# Fitting a helical minibinder to an Apea-like HEPN domain

A surface that mixes exposed hydrophobic side chains, open backbone and charged groups poses a chemical problem: a binder must cover the nonpolar parts without leaving the polar ones buried and unpaired. The target here, an Apea-like HEPN domain-containing protein from Paracoccaceae, presents such a surface across helices, a short strand and a loop.

Target sequence: MQDDTAINPVTFVEMKASVGSILFLWSSIEREITKRVEELDDGTSRNGAHTLAQKIARWESLQASICAERAEHQDLVKEVRTRLMMALELRNRISHGLIGITADPFGNRGDAHLETELNGEKRKHTHSDLEHVMRILSHMVWAIGSLSDAARQKDPRKAENAYVGIRLNHLP

The starting minibinder, 81 residues long: SLFEIFETKVDEMMNVAVKKKNRELYEAAQEAGSFIFIAYMELEEIDEEDEEYKEMEKEAEEKLIKIMKKAIKLYKKEIKN

Predicted complex (target, then binder):
């Protein structure tokens, strides 16, 4: 009988790839948010180096301004924001506080993790935590882009079809 | 560069450690690999032509050499057996 408590090994290469993937996904998300904010601001109200949190908040604010009367649009924007803000803490800890990478090459339980330290607080982030965040982030460029496109759609039926697609495919 | 040379060596050490089930060697190599990865991330934020880059790179190389000594000792012991 196979050992039902068997642990899937997580190699050091896999841990590095997860870190790289998270940072790459955030870079892609930031680029998309910047693009969409600039489309609506006409590029005239830039403050230079905005933080990711500020860019997310500005995008959300612009969505609320443009589509105030579309309840489903606002609900979806809030769902995207919630996911982004939850994941942002990890990105900030990786970018500014990564202090260790521990693999689990021999399949020990729960041994693979990152260690981060930010503002004097150390945290461990399991490989499962990283996979969860990567799964969430992998949908965000499309969700942000599709919502931003839907905000400009004048045909209510086409807008509603976009919302259904976003919810089904990117915010399940 | 010294980072590239040691990164290749660290990968080799980890592969040997897994094959031989040598956790102590794996952990020493992992410390070096982690240091290399974090150093790359820090250096990517700095212009390569900046004096700060060269200073940080030199400091990181000096620390990496010290970290690698333990891993190399354990590696040599493992392949000798």

In the binder's first helix, Glu7 forms a salt bridge with target Lys16, and Met14 rests on target Phe12. Its second helix runs from the target loop around Pro105, past the strand around Ile101, to target Ile94. All structures and binding outcomes that follow come from computation, not measurement. Each mutant is made from the running best and compared with it.

## Lys21→Arg and Glu45→Leu

Making Lys21→Arg and Glu45→Leu leaves predicted affinity about the same. In the binder's loop, Arg21 lies against target Phe106, which lysine only grazes. Leu45 in helix 2, like the glutamate before it, hardly reaches target Ser95. The added contact brings no evident benefit, and the starting design stays.

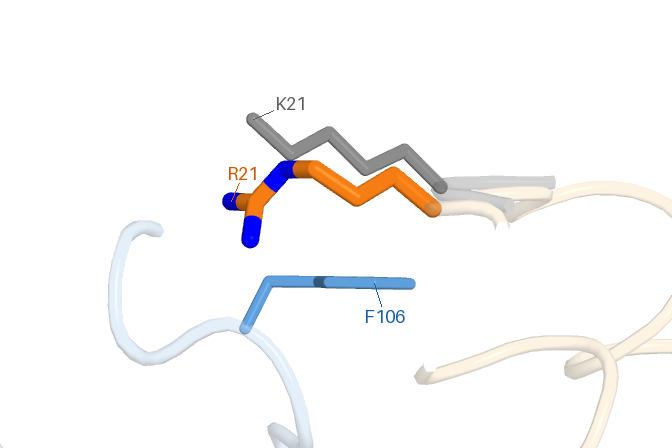
Lys21→Arg beside target Phe106, with the old side chain gray, the new one orange and target residues blue. The close-ups each come from a single predicted structure, whose polar contacts are dashed; the text follows the consensus of the predictions, so the two can differ.

## Tyr26→Asn and Ile38→Leu

Tyr26→Asn with Ile38→Leu, both in helix 2, is predicted to impair binding. Leu38 keeps isoleucine's contacts with target Leu98 and Ile99. Tyr26 covers target Ala103 and Pro105, whereas the smaller asparagine meets target Phe106, and binder Gln30 shifts off target Phe12 and Thr102. Losing the ring is a plausible cause, though it is not isolated. Neither replacement is kept.

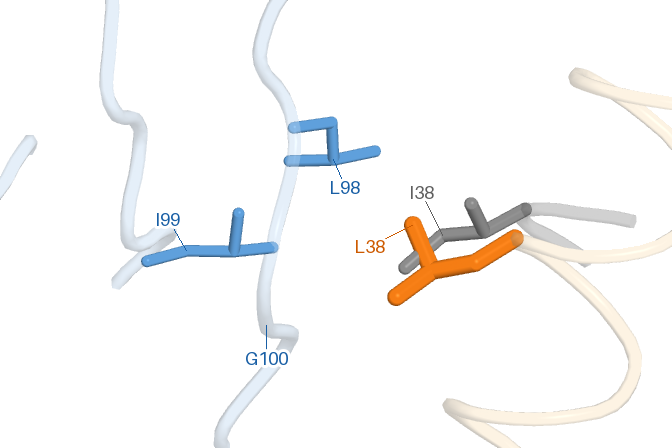
Ile38→Leu beside target Leu98, Ile99 and Gly100.

## Gln30→Glu and Met41→Ile

With Gln30→Glu and Met41→Ile in helix 2, the modelled interface improves. Glu30 has nearly glutamine's shape and retains its contacts with target Phe12 and Thr102, along with the hydrogen bond to the Ala103 backbone. Binder position 41 moves from target Ile94 to Ser95, while binder Val18 gains target Pro105. These small shifts do not reveal which replacement matters. Both enter the running best.

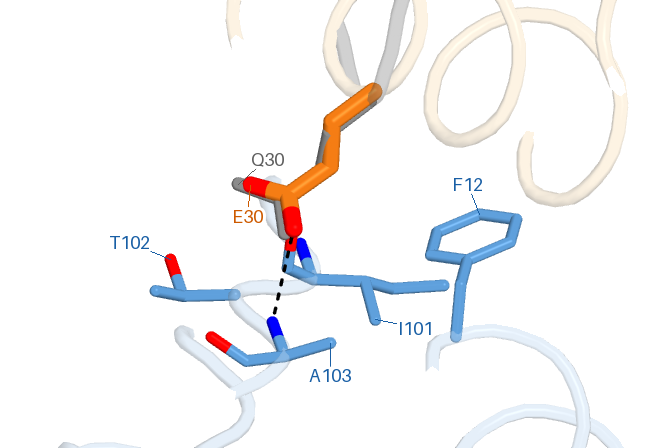
Gln30→Glu among target Phe12, Ile101, Thr102 and Ala103.

## Asp11→Ser, Arg23→Tyr and Glu45→Arg

Together, Asp11→Ser, Arg23→Tyr and Glu45→Arg are computed to be roughly neutral. Ser11 in helix 1 gives up a marginal contact with target Lys16. In helix 2, Tyr23 stays on target Phe106 and hydrogen-bonds to Asn108, while Arg45 bonds to the target Ser95 backbone. Such bonds may merely replace ones to water. The running best is unchanged.

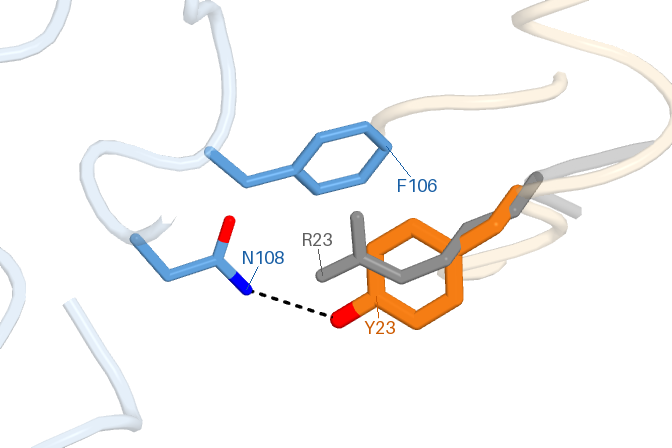
Arg23→Tyr beside target Phe106 and Asn108.

## Val18→Ala, Tyr26→Lys and Ile38→Tyr

Combining Val18→Ala, Tyr26→Lys and Ile38→Tyr is expected to hurt greatly, and the mutant is dropped. It has no reliable placement, so only the old contacts offer clues. Binder Val18 and Tyr26 both cover target Pro105, which a methyl group and a charged chain probably do less well. Tyrosine may also crowd the spot where Ile38 meets target Leu98 and Ile99.

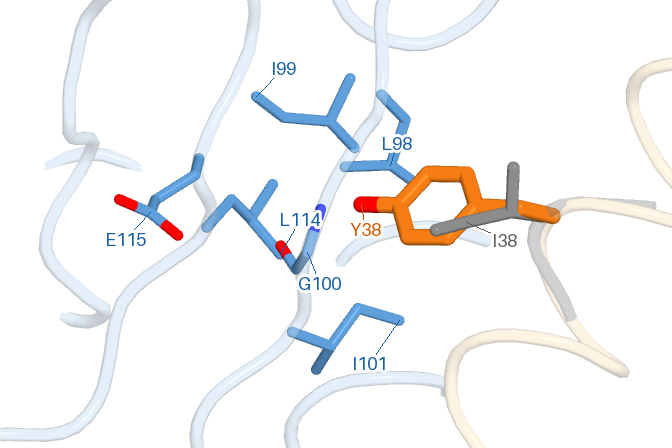
Ile38→Tyr, laid onto the earlier design's pose, near target Leu98, Ile99, Gly100 and Ile101.

## Glu7→His, Met14→Lys and Ile41→Val

After Glu7→His, Met14→Lys and Ile41→Val, predicted affinity decreases sharply. No dependable complex emerges, but each replacement has a possible cost. His7 lacks the negative charge that pairs with target Lys16, Lys14 brings a charge to nonpolar target Phe12, and Val41 has less reach toward target Ser95. None is retained.

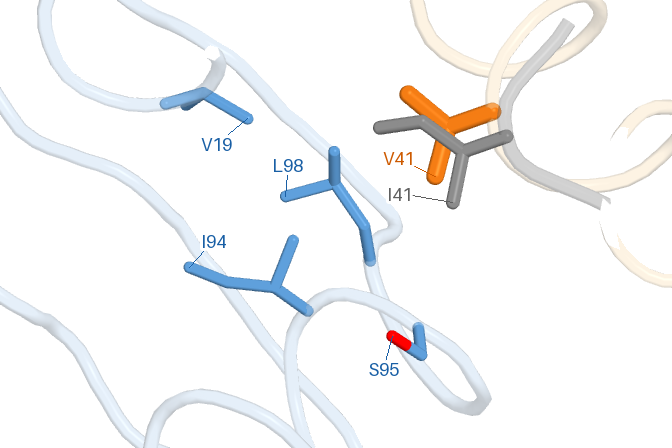
Ile41→Val near target Val19, Ile94, Ser95 and Leu98.

## Ala17→Ser and Phe37→Glu

Ala17→Ser with Phe37→Glu is computed to be unfavorable and is set aside. Position 17 in helix 1 only skims target Phe106 either way. In helix 2, Phe37 lies against target Lys16, Val19 and Ile101, and glutamate loses the valine. Despite the nearby lysine, this largely hydrophobic patch probably compensates a carboxylate poorly for shedding water.

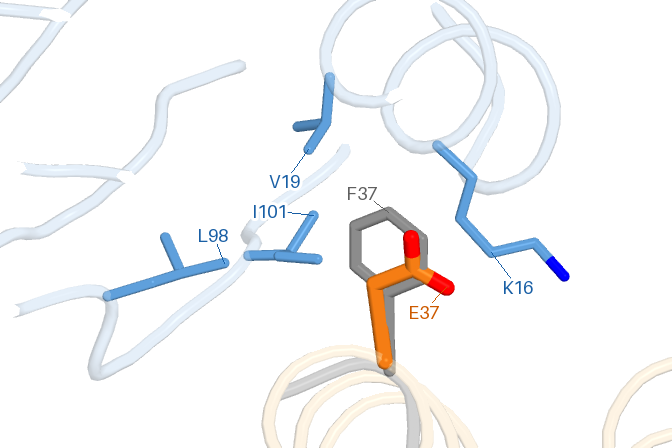
Phe37→Glu among target Lys16, Val19, Leu98 and Ile101.

## Tyr26→Ser, Glu30→Asp and Glu45→Thr

Tyr26→Ser, Glu30→Asp and Glu45→Thr are predicted to impair binding severely, leaving the binder's position uncertain. Serine offers little to replace the ring on target Pro105. Aspartate, one methylene shorter than glutamate, may fail to span target Phe12 and the Ala103 backbone. Binder Glu45 has little contact to lose. The running best stands.

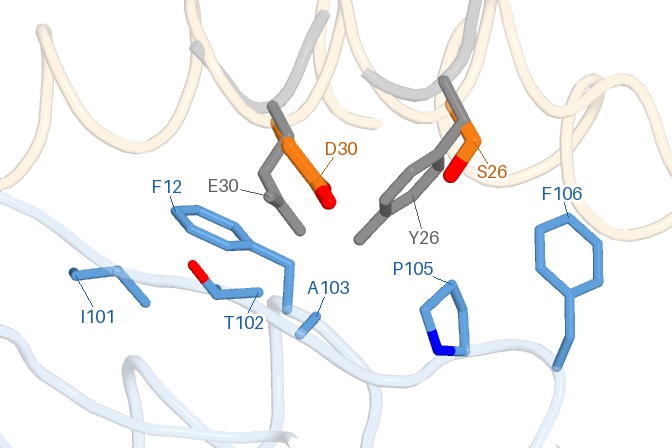
Glu30→Asp and Tyr26→Ser near target Phe12, Ala103, Pro105 and Phe106.

## Glu7→Gln, Asp11→Glu and Arg23→Thr

With Glu7→Gln, Asp11→Glu and Arg23→Thr, the modelled interface deteriorates. Neutral Gln7 loses the salt bridge to target Lys16, and Glu11 does not take it over. The short Thr23 also leaves target Phe106. Either loss could account for the result, and the mutant is discarded.

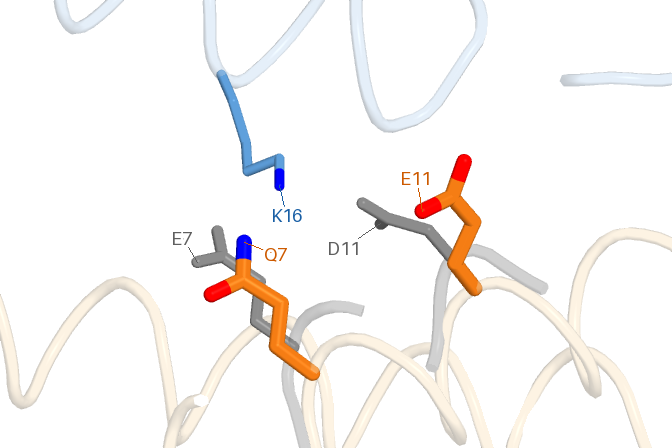
Glu7→Gln and Asp11→Glu near target Lys16.

## Gly33→Val and Ser34→Trp

The adjacent replacements Gly33→Val and Ser34→Trp are computed to be strongly unfavorable. Helix 2 runs close to the target here, with Gly33 brushing target Phe12 and Ser34 hydrogen-bonding to the target Ile101 backbone. Added bulk may hold the surfaces apart, although there is no trustworthy structure to confirm it. Neither is adopted.

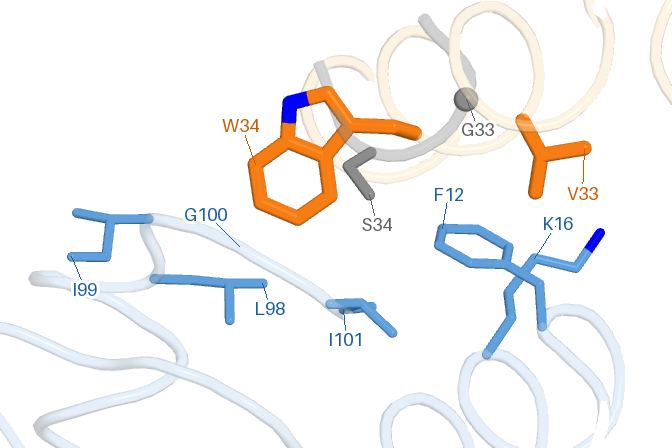
Ser34→Trp and Gly33→Val near target Phe12, Lys16, Gly100 and Ile101.

## Met14→Lys and Glu30→Asn

Pairing Met14→Lys with Glu30→Asn is expected to hurt badly. Both original side chains cover target Phe12, whereas Lys14 scarcely meets it and Asn30 instead hydrogen-bonds to target Thr102 and the Ile101 backbone. Uncovering the ring seems to outweigh these bonds and a new salt bridge from binder Arg23 to target Asp104. The pair is not kept.

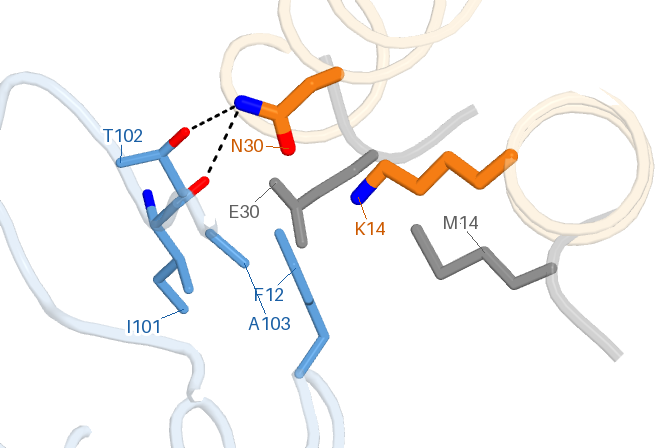
Glu30→Asn and Met14→Lys around target Phe12, Ile101, Thr102 and Ala103.

## Ser34→Asn and Phe37→Leu

On making Ser34→Asn and Phe37→Leu, predicted affinity increases. Asn34 preserves the hydrogen bond to the target Ile101 backbone and also nestles against target Phe12, Gly100 and Ile101. Leu37 remains hydrophobic, exchanging target Val19 for Leu98, and binder Arg23 pairs with target Asp104. Closer packing around a retained hydrogen bond is a reasonable explanation, but the credit belongs to the pair. This mutant becomes the running best.

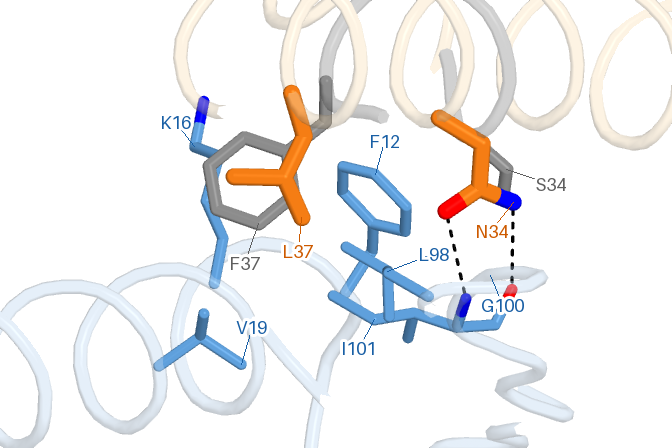
Phe37→Leu and Ser34→Asn among target Phe12, Val19, Leu98, Gly100 and Ile101.

## Tyr26→Phe, Asn34→Trp and Glu45→Tyr

With Tyr26→Phe, Asn34→Trp and Glu45→Tyr, the modelled interface deteriorates markedly. Phe26 still covers target Pro105, and Tyr45 finds no stable partner. Trp34 spreads over the target strand but forfeits the backbone hydrogen bond, while binder Leu37 slips from target Leu98 and Ile101 to Val19. The large indole may be displacing its neighbors. All three are dropped.

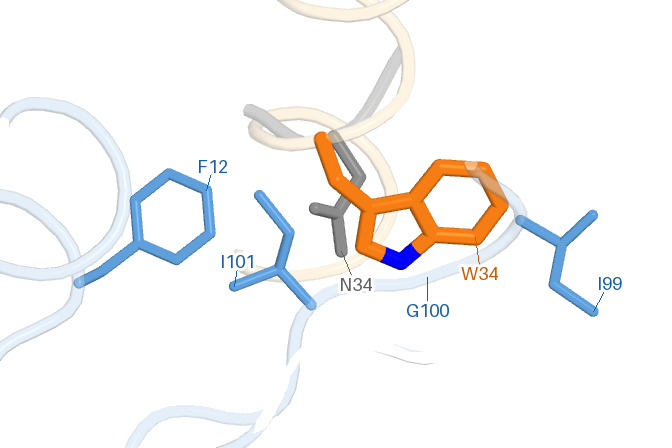
Asn34→Trp against target Phe12, Ile99, Gly100 and Ile101.

## Glu7→Asp, Asn22→Ser and Tyr40→Leu

Glu7→Asp, Asn22→Ser and Tyr40→Leu together are predicted to improve binding. The shorter Asp7 maintains the salt bridge with target Lys16. Loop position 22 stays at the fringe of target Phe106, and position 40 in helix 2 has no lasting target contact before or after. These contacts do not explain the gain. All three pass into the running best.

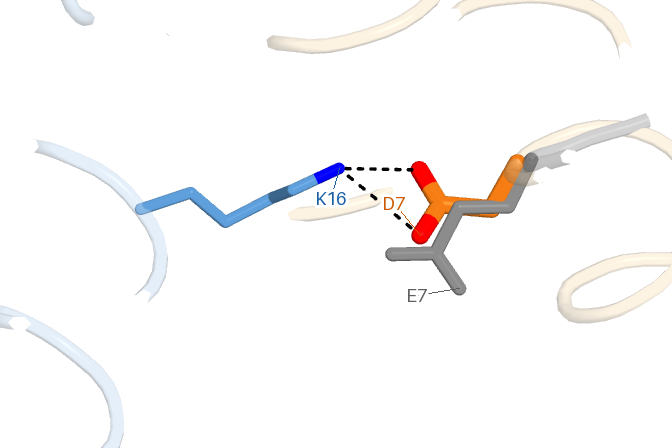
Glu7→Asp beside target Lys16.

## Glu27→Arg, Glu30→Asp and Glu45→Ile

Following Glu27→Arg, Glu30→Asp and Glu45→Ile in helix 2, predicted affinity decreases steeply. In the running best, Glu30 and Glu45 now form salt bridges with target Arg109 and Arg91, respectively. Both bridges vanish, and Asp30 also loses the bond to target Ala103 and most contact with Phe12. Arg27 may be repelled by target Arg109, and binder Arg23 leaves the target loop. The mutant is rejected.

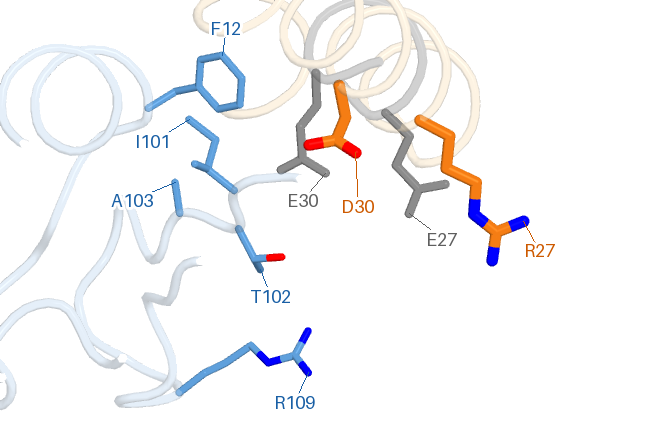
Glu30→Asp and Glu27→Arg near target Phe12, Ala103 and Arg109.

## Ser22→Ala, Glu30→Leu and Ile41→Ser

The set Ser22→Ala, Glu30→Leu and Ile41→Ser is computed to be highly unfavorable, with no well-defined complex. Leucine can supply neither the hydrogen bond to target Ala103 nor the charge for Arg109, and Ser41 removes hydrocarbon from target Leu23 and Ser95. These losses probably matter more than the peripheral Ala22. Nothing is carried forward.

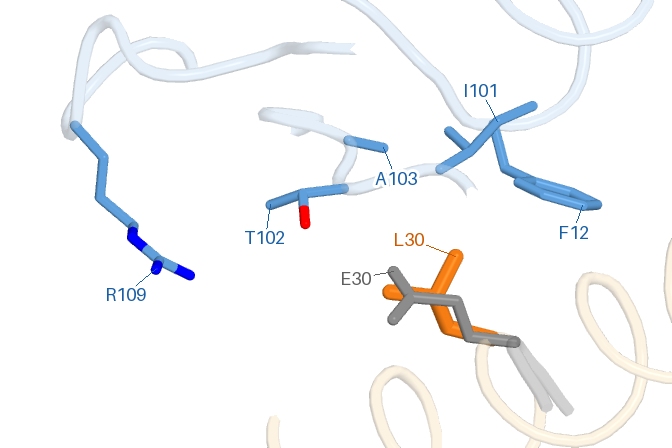
Glu30→Leu near target Phe12, Ala103 and Arg109.

## Asp7→Leu and Met14→Phe

Asp7→Leu with Met14→Phe is expected to hurt. Phe14 sits on target Phe12 as methionine does, while Leu7 still touches target Lys16 but cannot pair with its charge. The missing salt bridge is the likelier cause, and the running best remains.

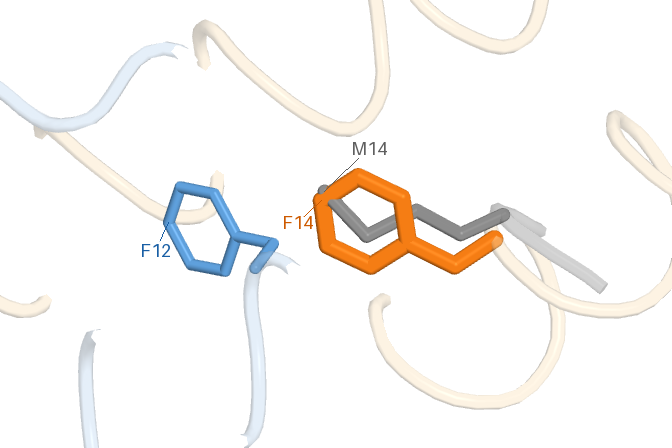
Met14→Phe beside target Phe12.

## Asp11→Asn and Ile41→Tyr

Asp11→Asn combined with Ile41→Tyr is predicted to impair binding. In the running best, Asp11 also forms a salt bridge with target Lys16, which the neutral amide loses. Tyr41 keeps target Leu23 and trades Ser95 for Val19, Ile94 and Leu98. This broader contact may fit poorly or simply fail to repay the lost charge. Neither is kept.

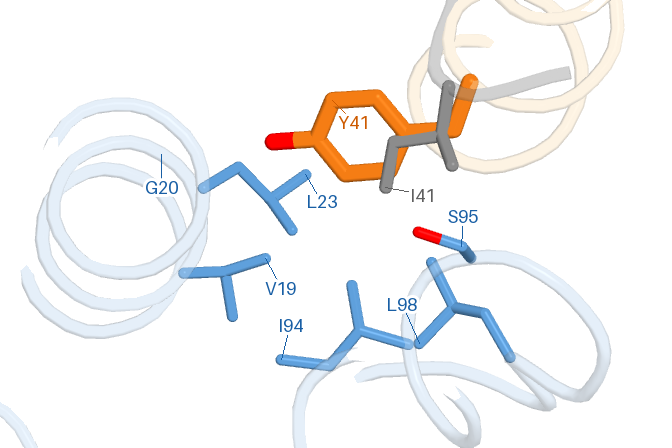
Ile41→Tyr among target Val19, Leu23, Ile94, Ser95 and Leu98.

## The resulting design

The best design overall carries Glu7→Asp, Asn22→Ser, Gln30→Glu, Ser34→Asn, Phe37→Leu, Tyr40→Leu and Met41→Ile. Its interface is modelled with confidence, and it is predicted to bind far better than the start.

Final sequence: SLFEIFDTKVDEMMNVAVKKKSRELYEAAEEAGNFILIALIELEEIDEEDEEYKEMEKEAEEKLIKIMKKAIKLYKKEIKN

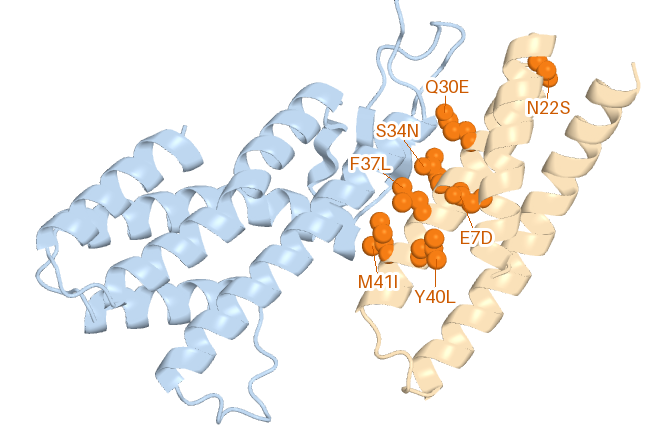
The final complex, with the target pale blue, the binder pale orange and side chains that differ from the start as orange spheres.

## What the target asks of a binder

Because every mutant combines replacements, preferences at single positions are inferences. At the center, the predictions favor polar side chains that both pack and hydrogen-bond to backbone: binder Glu30 reaches target Ala103 and pairs with Arg109, while binder Asn34 bonds to target Ile101. Both join binder Met14 around target Phe12.

On either side, the predictions favor nonpolar cover, with binder Val18 and Tyr26 on target Pro105, and the medium-sized Leu37, Ile38 and Ile41 along target Ile101, Leu98 and Leu23. Complementary charges complete the interface: binder Asp7 and Asp11 face target Lys16, Arg23 faces target Asp104, and Glu45 faces target Arg91, although positions 23 and 45 tolerate some change in an earlier background.

The predictions argue against removing the acid at binder position 7, placing a charge at 14 or 37, giving up tyrosine at 26, making 30 shorter or nonpolar, and forcing tryptophan into 34.